# Reshaping a minibinder against a bacterial oxidoreductase domain

The target is a bacterial pyridine nucleotide-disulphide oxidoreductase dimerisation domain-containing protein.

Target sequence: MIYTAPELAWVGRNEEELKEAGIDYRIGKFPFTANGRAKVNNTTDGFVKILADAATDRVLGVHILGAHAGDMIAEAAIAMEFSASAEDIARTCHAHPTLTEAVKEAALAVEDRALHM

Starting minibinder: MNYLRMRPVSESEREEALSKYETITFEPPPSSKTAFQALMDAMQYVAKYLANDEDDSDFEEEGGVKYRILNVIVDGKVYESEFYRFPER

All structures and binding effects here are computed predictions, and experiments might tell a different story.

## The second helix and first strand

Variant 1. The binder's Phe36, in its second helix, rests against the target's Pro6 and Asp45, while its Glu54 and Glu61 have no stable partner. What do F36L, E54K and E61D do to the starting design?

Result: Predicted affinity rises sharply, and this variant becomes the parent, the design that receives the next swaps. Leu36 stays on target Pro6, which the binder's Met40 now also reaches. Lys54 grazes target Glu20, and Asp61 makes no steady contact. The smaller leucine may let the helix settle closer, but none of the swaps is tested alone.

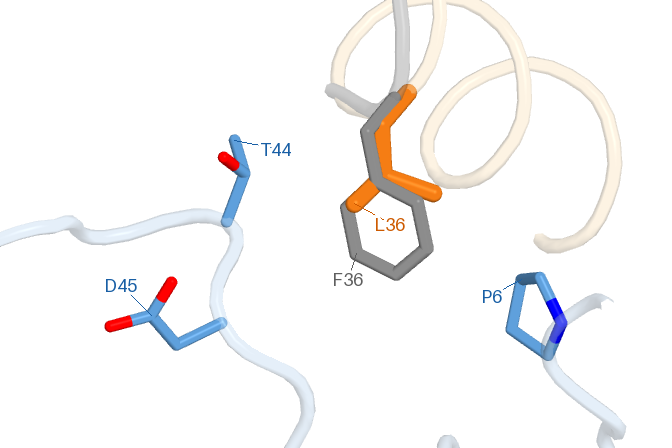
F36L near target Pro6, Thr44 and Asp45, with the old side chain gray, the new one orange and target residues blue. Only one of the repeated predictions is pictured each time, with dashes for its possible hydrogen bonds; the text goes by what most predictions agree on, which may be fewer bonds.

Variant 2. In the binder's first strand, Leu4 touches target Leu8 and hydrogen-bonds to it through the backbone. The binder's helical Gln44 lies against target Phe47 and Leu65. How does the parent respond to L4V with Q44Y?

Result: A large fall in predicted affinity leaves the parent in place. Val4 keeps the backbone bond but leans on target Trp10, and Tyr44 turns to Leu8. The binder's Lys48 gains a salt bridge to target Glu16, yet Leu36 and Met40 lose Pro6, suggesting that the repacking unsettles the helix.

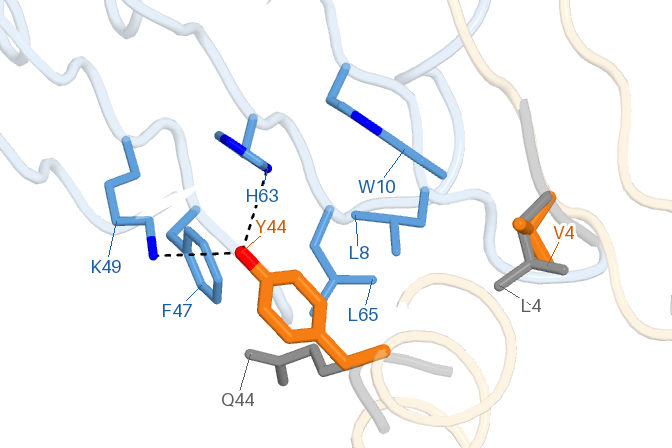
Q44Y and L4V among target Leu8, Trp10, Phe47 and Leu65.

Variant 3. The binder's Tyr3 hydrogen-bonds to target Glu7 and covers Gly70, while its Asn52 only brushes target Glu16. What follows from Y3N and N52R?

Result: Predicted affinity falls, so both are dropped. Asn3 still bonds to Glu7, which the binder's Arg5 now touches, but it does not reach Gly70. Arg52 gets no better hold on Glu16. A flat ring suits the exposed surface at a glycine, and losing that cover may be the cost.

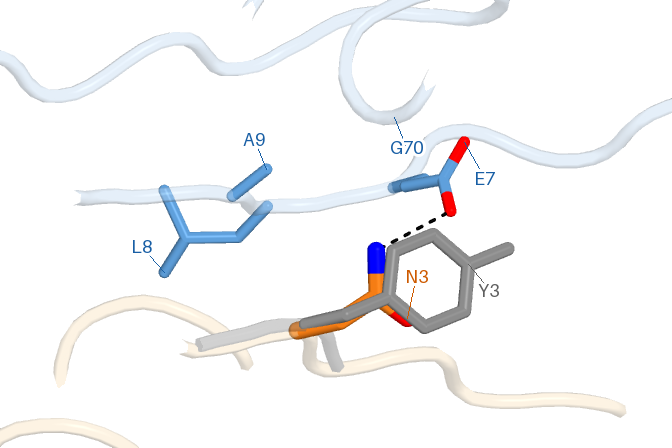
Y3N beside target Glu7, Leu8, Ala9 and Gly70.

Variant 4. The binder's Met40 fits among target Pro6, Asp45, Gly46 and Leu65, and its Phe83, in the fifth strand, meets target Trp10. What happens with M40F and F83Q?

Result: The pair is set aside after predicted affinity falls steeply. Phe40 loses Gly46, while Gln83 remains against Trp10. A rigid ring may follow this surface less well than flexible methionine, and an amide is probably a poorer partner for tryptophan. Either could be responsible.

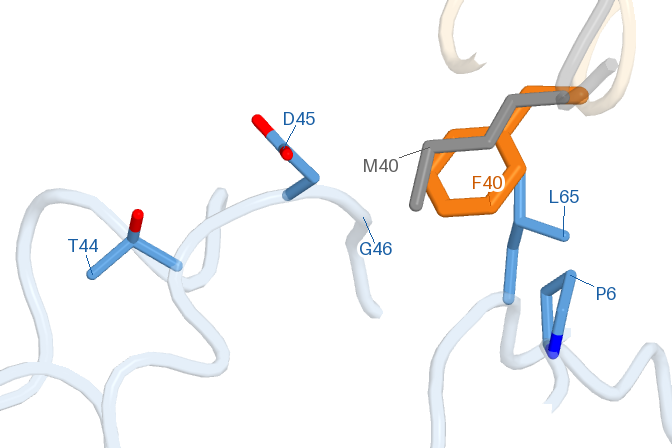
M40F with target Pro6, Asp45, Gly46 and Leu65.

Variant 5. The binder's Leu36 touches target Pro6, and neighboring Gln37 has no lasting contact. What is the effect of L36W plus Q37M?

Result: Predicted affinity falls, and the parent stands. Trp36 adds target Ala5, and Met37 reaches target Thr44, so the new contacts do not explain the loss. Bulk at position 36 may be unwelcome, which would agree with variant 1.

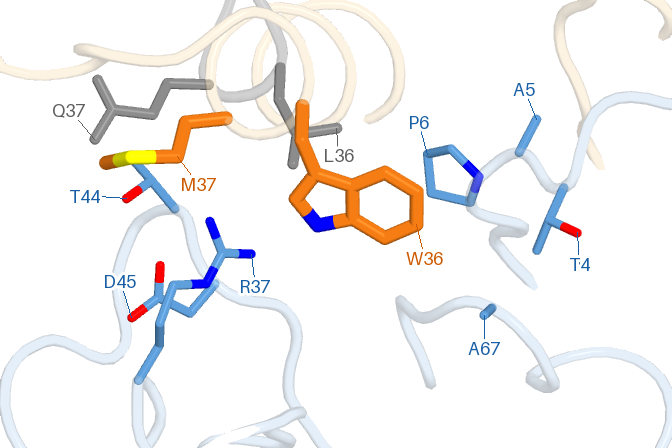
L36W and Q37M near target Ala5, Pro6 and Thr44.

Variant 6. Neither Phe26, in the binder's second strand, nor Asp56, in one of its loops, stays in touch with the target. Do F26Y and D56E matter?

Result: Predicted affinity rises, making this the new parent. Both new residues also stay clear of the target, so contacts offer no explanation. An effect on the binder's own fold is possible.

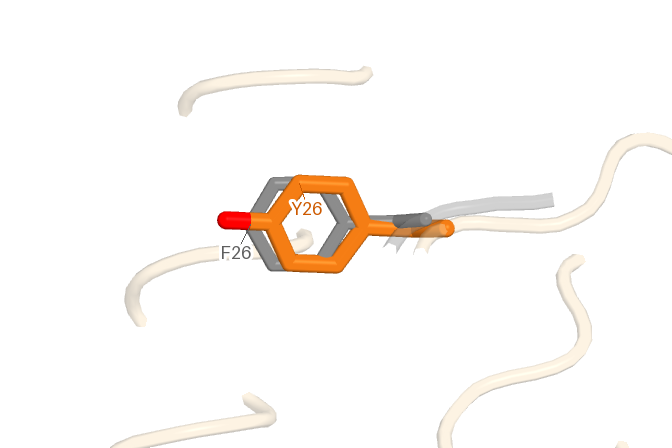
F26Y, with no target residue near enough to draw.

## Around the target's Trp10

Variant 7. The binder's Asn2 lies against target Trp10, pairs with it backbone to backbone, and also hydrogen-bonds to that backbone through its side chain. How does N2Y fare?

Result: With this single swap predicted affinity falls, and Asn2 is retained. Tyr2 preserves the backbone pairing and the contact with Trp10 but loses the side-chain bond. Asparagine's short amide seems well placed to fasten the strand edge.

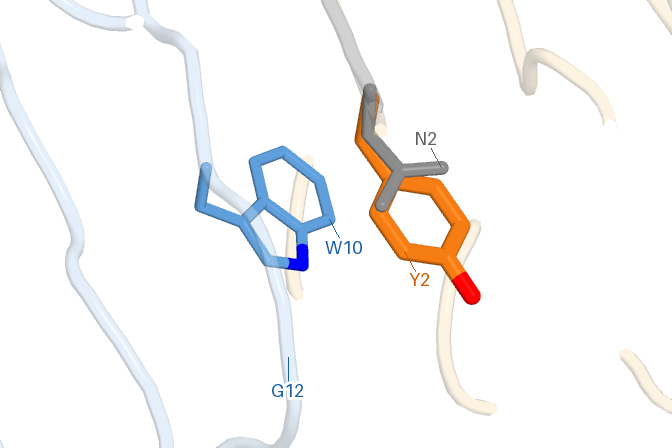
N2Y beside target Trp10 and Gly12.

Variant 8. The binder's Asn2 and Phe83 both meet target Trp10, while its Met40 touches target Pro6, Asp45 and Leu65. What comes of combining N2L, M40S and F83W?

Result: Predicted affinity falls heavily, and nothing is kept. The variant cannot be placed reliably on the target, so its contacts are unknown. Leucine lacks the bonding amide, serine removes most of a nonpolar side chain, and tryptophan needs more room. Any of these might contribute.

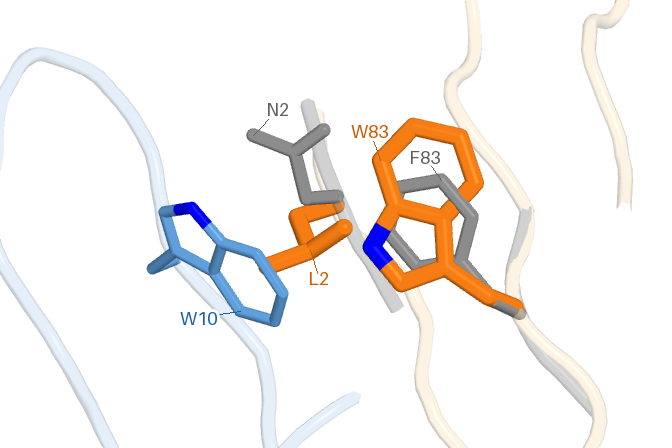
N2L and F83W near target Trp10, with the variant overlaid on the parent's pose.

Variant 9. On the binder, Asn2 bonds to target Trp10, Leu36 touches Pro6, and Met43 spans Pro6, Glu7, Leu8 and Leu65. Where do N2S, L36F and M43E lead?

Result: The parent stays, as predicted affinity falls a long way. The binder docks differently, with Ser2 pairing to target Gly12 instead of Trp10. Phe36 spreads over Pro6, Asp45, Gly46 and Leu65, while Glu43 keeps only Leu8. A charge on this largely nonpolar patch is a plausible cause, though it is not isolated.

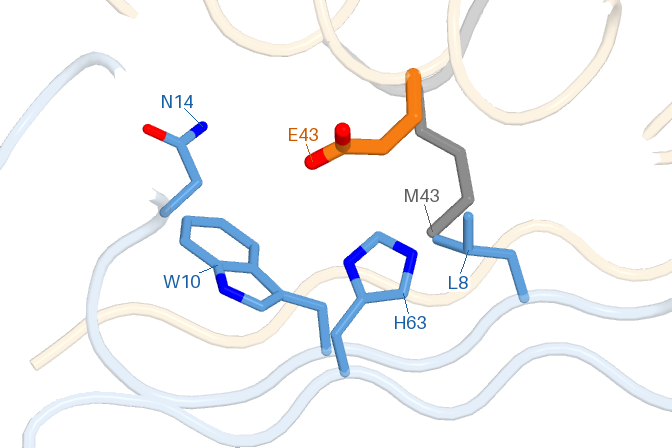
M43E near target Leu8, Trp10, Asn14 and His63, with the parent overlaid on the new pose.

Variant 10. The binder's Met1 lies on target Val11 and Ile73, its Asn2 holds Trp10, and its loop residue Ser31 has no regular partner. What do M1W, N2Y and S31T produce?

Result: A large fall in predicted affinity rules out this set. In an altered pose, Trp1 trades Ile73 for target Gly12, and Tyr2 pairs with Gly12 and hydrogen-bonds to target Glu17. Thr31 remains unengaged. Since N2Y alone kept the original pairing, the bulky Trp1 may help push the strand out of register.

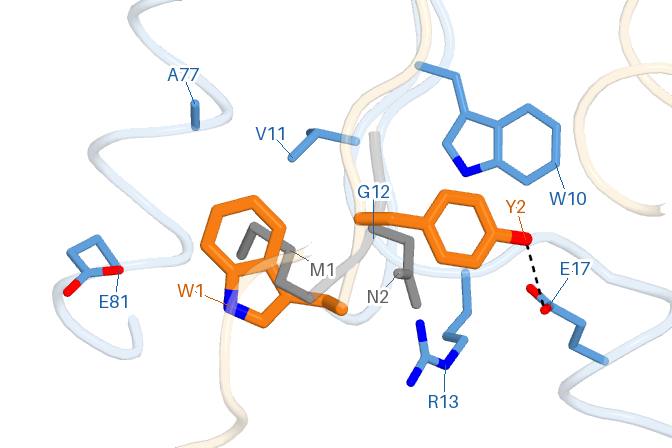
N2Y and M1W near target Trp10, Val11, Gly12 and Glu17, with the parent overlaid on the new pose.

## The strand edge and the helix beside it

Variant 11. Arg5, in the binder's first strand, just skims target Pro6. What does R5Q do?

Result: Predicted affinity falls sharply, no dependable binding pose emerges, and Arg5 stays. Its faint contact does not account for this. The positive charge might complement nearby target Glu7 or support the binder's fold.

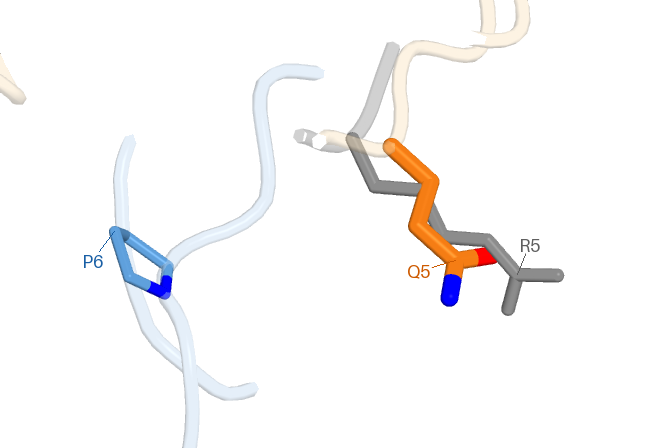
R5Q beside target Pro6, with the variant overlaid on the parent's pose.

Variant 12. Ala47, in the binder's second helix, sits against target Trp10. How does the design respond to A47E?

Result: The swap is discarded, with a steep fall in predicted affinity and no trustworthy pose. Alanine's methyl group probably occupies a tight space, where glutamate would bring both crowding and a partly buried charge.

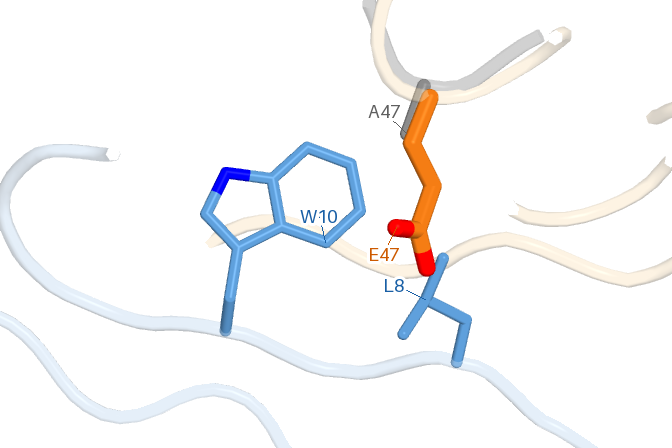
A47E near target Leu8 and Trp10, with the variant overlaid on the parent's pose.

Variant 13. The binder's Leu4 meets target Leu8 through both backbone and side chain. What changes with L4Y?

Result: Predicted affinity falls substantially, so leucine remains. Tyr4 keeps both interactions, but the binder's Met43 loses target Leu65. The ring may nudge the neighboring helix aside. Together with variant 2, this suggests that leucine's particular shape matters.

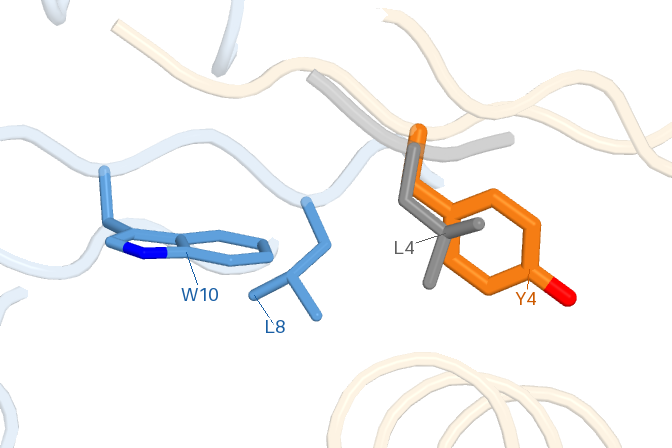
L4Y beside target Leu8 and Trp10.

Variant 14. The binder's Asn2 bonds to target Trp10, its loop residue Thr34 makes no steady contact, and its Asn52 grazes target Glu16. What is the outcome of N2T, T34Y and N52V?

Result: The parent is kept, because predicted affinity falls far and the docking becomes uncertain. Losing the Asn2 amide would fit the earlier variants, though the other swaps may share the blame.

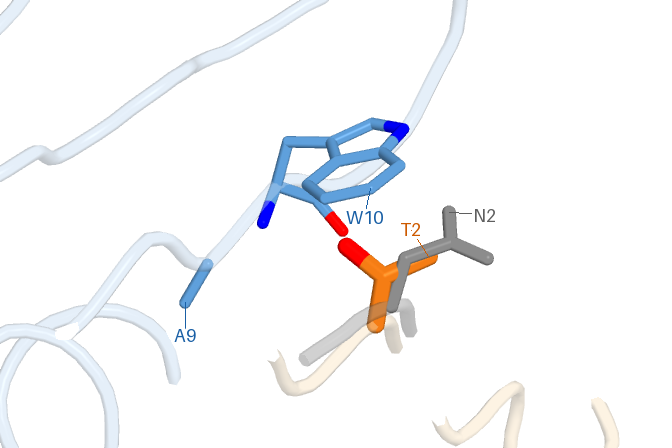
N2T near target Ala9 and Trp10, with the variant overlaid on the parent's pose.

Variant 15. The binder's Asn2 and Phe83 both flank target Trp10. What happens when N2D accompanies F83L?

Result: Predicted affinity falls sharply, and neither swap survives. Both residues still touch Trp10 and the backbone pairing holds, but the side-chain hydrogen bond disappears. Aspartate matches asparagine's shape yet lacks its hydrogen-bond donor, and leucine gives up an aromatic ring. Both losses may count.

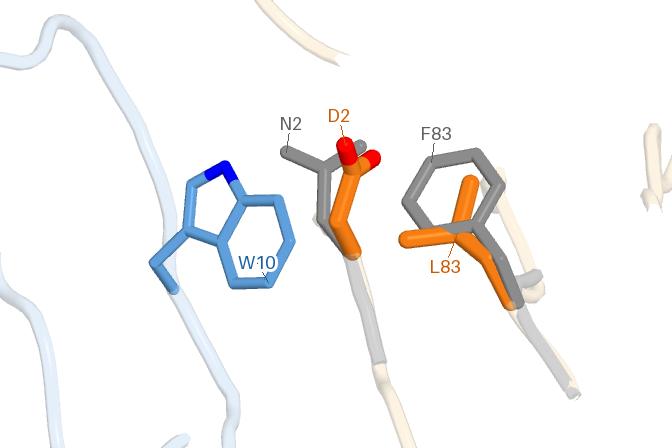
N2D and F83L around target Trp10.

Variant 16. The binder's Leu36 rests on target Pro6, and its Ala47 on Trp10. How do L36F and A47H perform together?

Result: The fall in predicted affinity is large, and the parent is unchanged. Phe36 adds target Asp45 and His47 stays on Trp10, but the binder slides. Despite fresh contacts elsewhere, Met1 leaves target Ile73, Asn2 loses its backbone pairing, and Tyr3 loses its bond to Glu7. Added bulk on the helix probably levers the strand out of place.

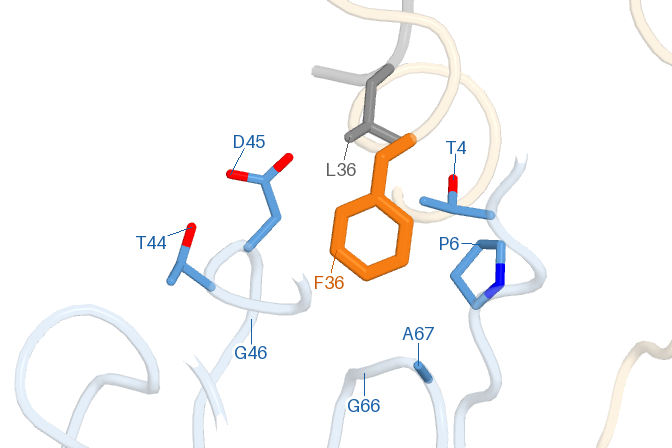
L36F among target Pro6, Thr44, Asp45 and Gly46.

## The rim of the Trp10 patch

Variant 17. Ala51, one helical turn beyond the binder's Ala47, lightly brushes target Asn14. What is the effect of A51V?

Result: Predicted affinity rises, and the variant takes over as parent. Val51 reaches target Trp10 and Glu17. Its compact, branched side chain seems to fill space that alanine leaves open beside the tryptophan.

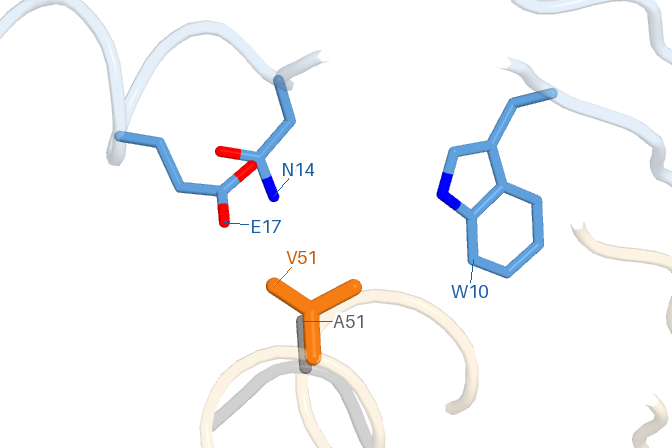
A51V with target Trp10, Asn14 and Glu17.

Variant 18. The binder's Met1 contacts target Val11 and Ile73, and its Val51 contacts Trp10 and Glu17. What do M1I and V51H bring?

Result: Predicted affinity falls steeply, so both are left behind. Ile1 adds target Ala77, and His51 hydrogen-bonds to Trp10 and Glu17. The binder's Ala47 also reaches target Leu8, and its Lys54 forms a salt bridge with Glu17. These gains leave the loss unexplained, although burying polar histidine or placing branched isoleucine could carry a cost.

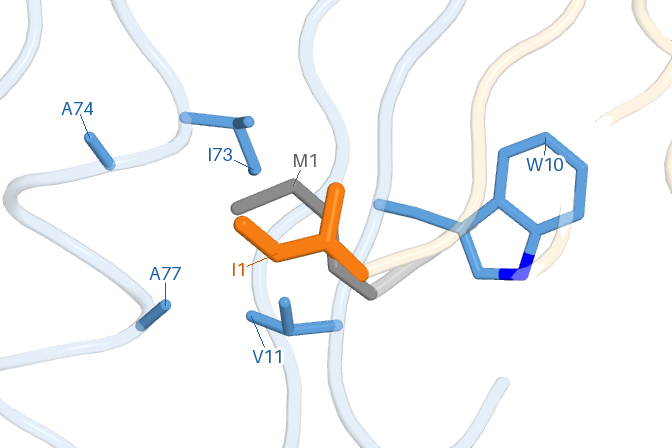
M1I near target Val11, Ile73 and Ala77.

Variant 19. The ring of the binder's Phe83 lies against target Trp10. How does F83M compare?

Result: Predicted affinity falls, and phenylalanine stays. Met83 still touches Trp10, but the binder's Asn2 loses its side-chain bond there, Met43 leaves target Leu8, and Val51 leaves Glu17. Phenylalanine may brace the surrounding contacts better than a flexible chain can.

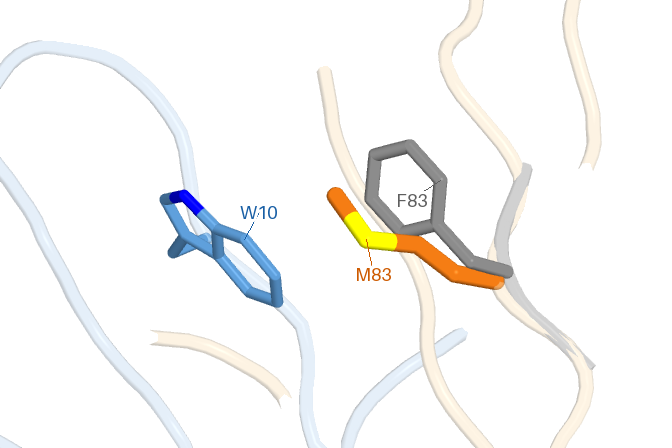
F83M beside target Trp10.

## What the target asks of a binder

The best design is variant 17, which carries F26Y, F36L, A51V, E54K, D56E and E61D. Its predicted affinity is far above that of the start, and its interface is modelled with confidence.

Final sequence: MNYLRMRPVSESEREEALSKYETITYEPPPSSKTALQALMDAMQYVAKYLVNDKDESDFEDEGGVKYRILNVIVDGKVYESEFYRFPER

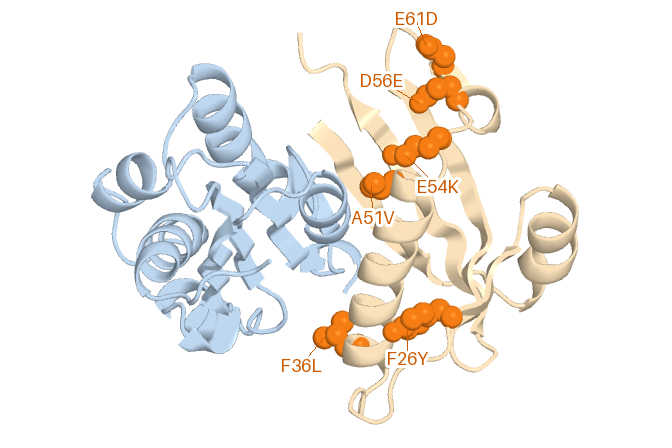
The final complex, with the target pale blue, the binder pale orange and side chains that differ from the start shown as orange spheres.

The predictions favor a binder strand paired with the target's Leu8 and Trp10. Along it, flexible Met1 covers target Val11 and Ile73, the Asn2 amide bonds to the Trp10 backbone, and aromatic Tyr3 reaches Glu7 and Gly70. Leu4 and Arg5 are both worth keeping.

On the binder's helix, they favor medium-sized nonpolar side chains, with Leu36, Leu39, Met40 and Met43 gathered around target Pro6. Gln44 lies against target Phe47 and Leu65. The target's Trp10 appears best enclosed by the binder's tiny Ala47, compact Val51 and aromatic Phe83. The binder's Arg89 adds a salt bridge to target Glu81, though no swap tests it.

The predictions argue against replacing Asn2 or Phe83, putting rings at binder positions 4, 36, 40 or 47, and adding negative charge at 43 or 47. Several of these cautions rest on combined swaps and remain tentative. Extra contacts alone are a poor guide, and modest changes that preserve the strand pairing are the more promising route.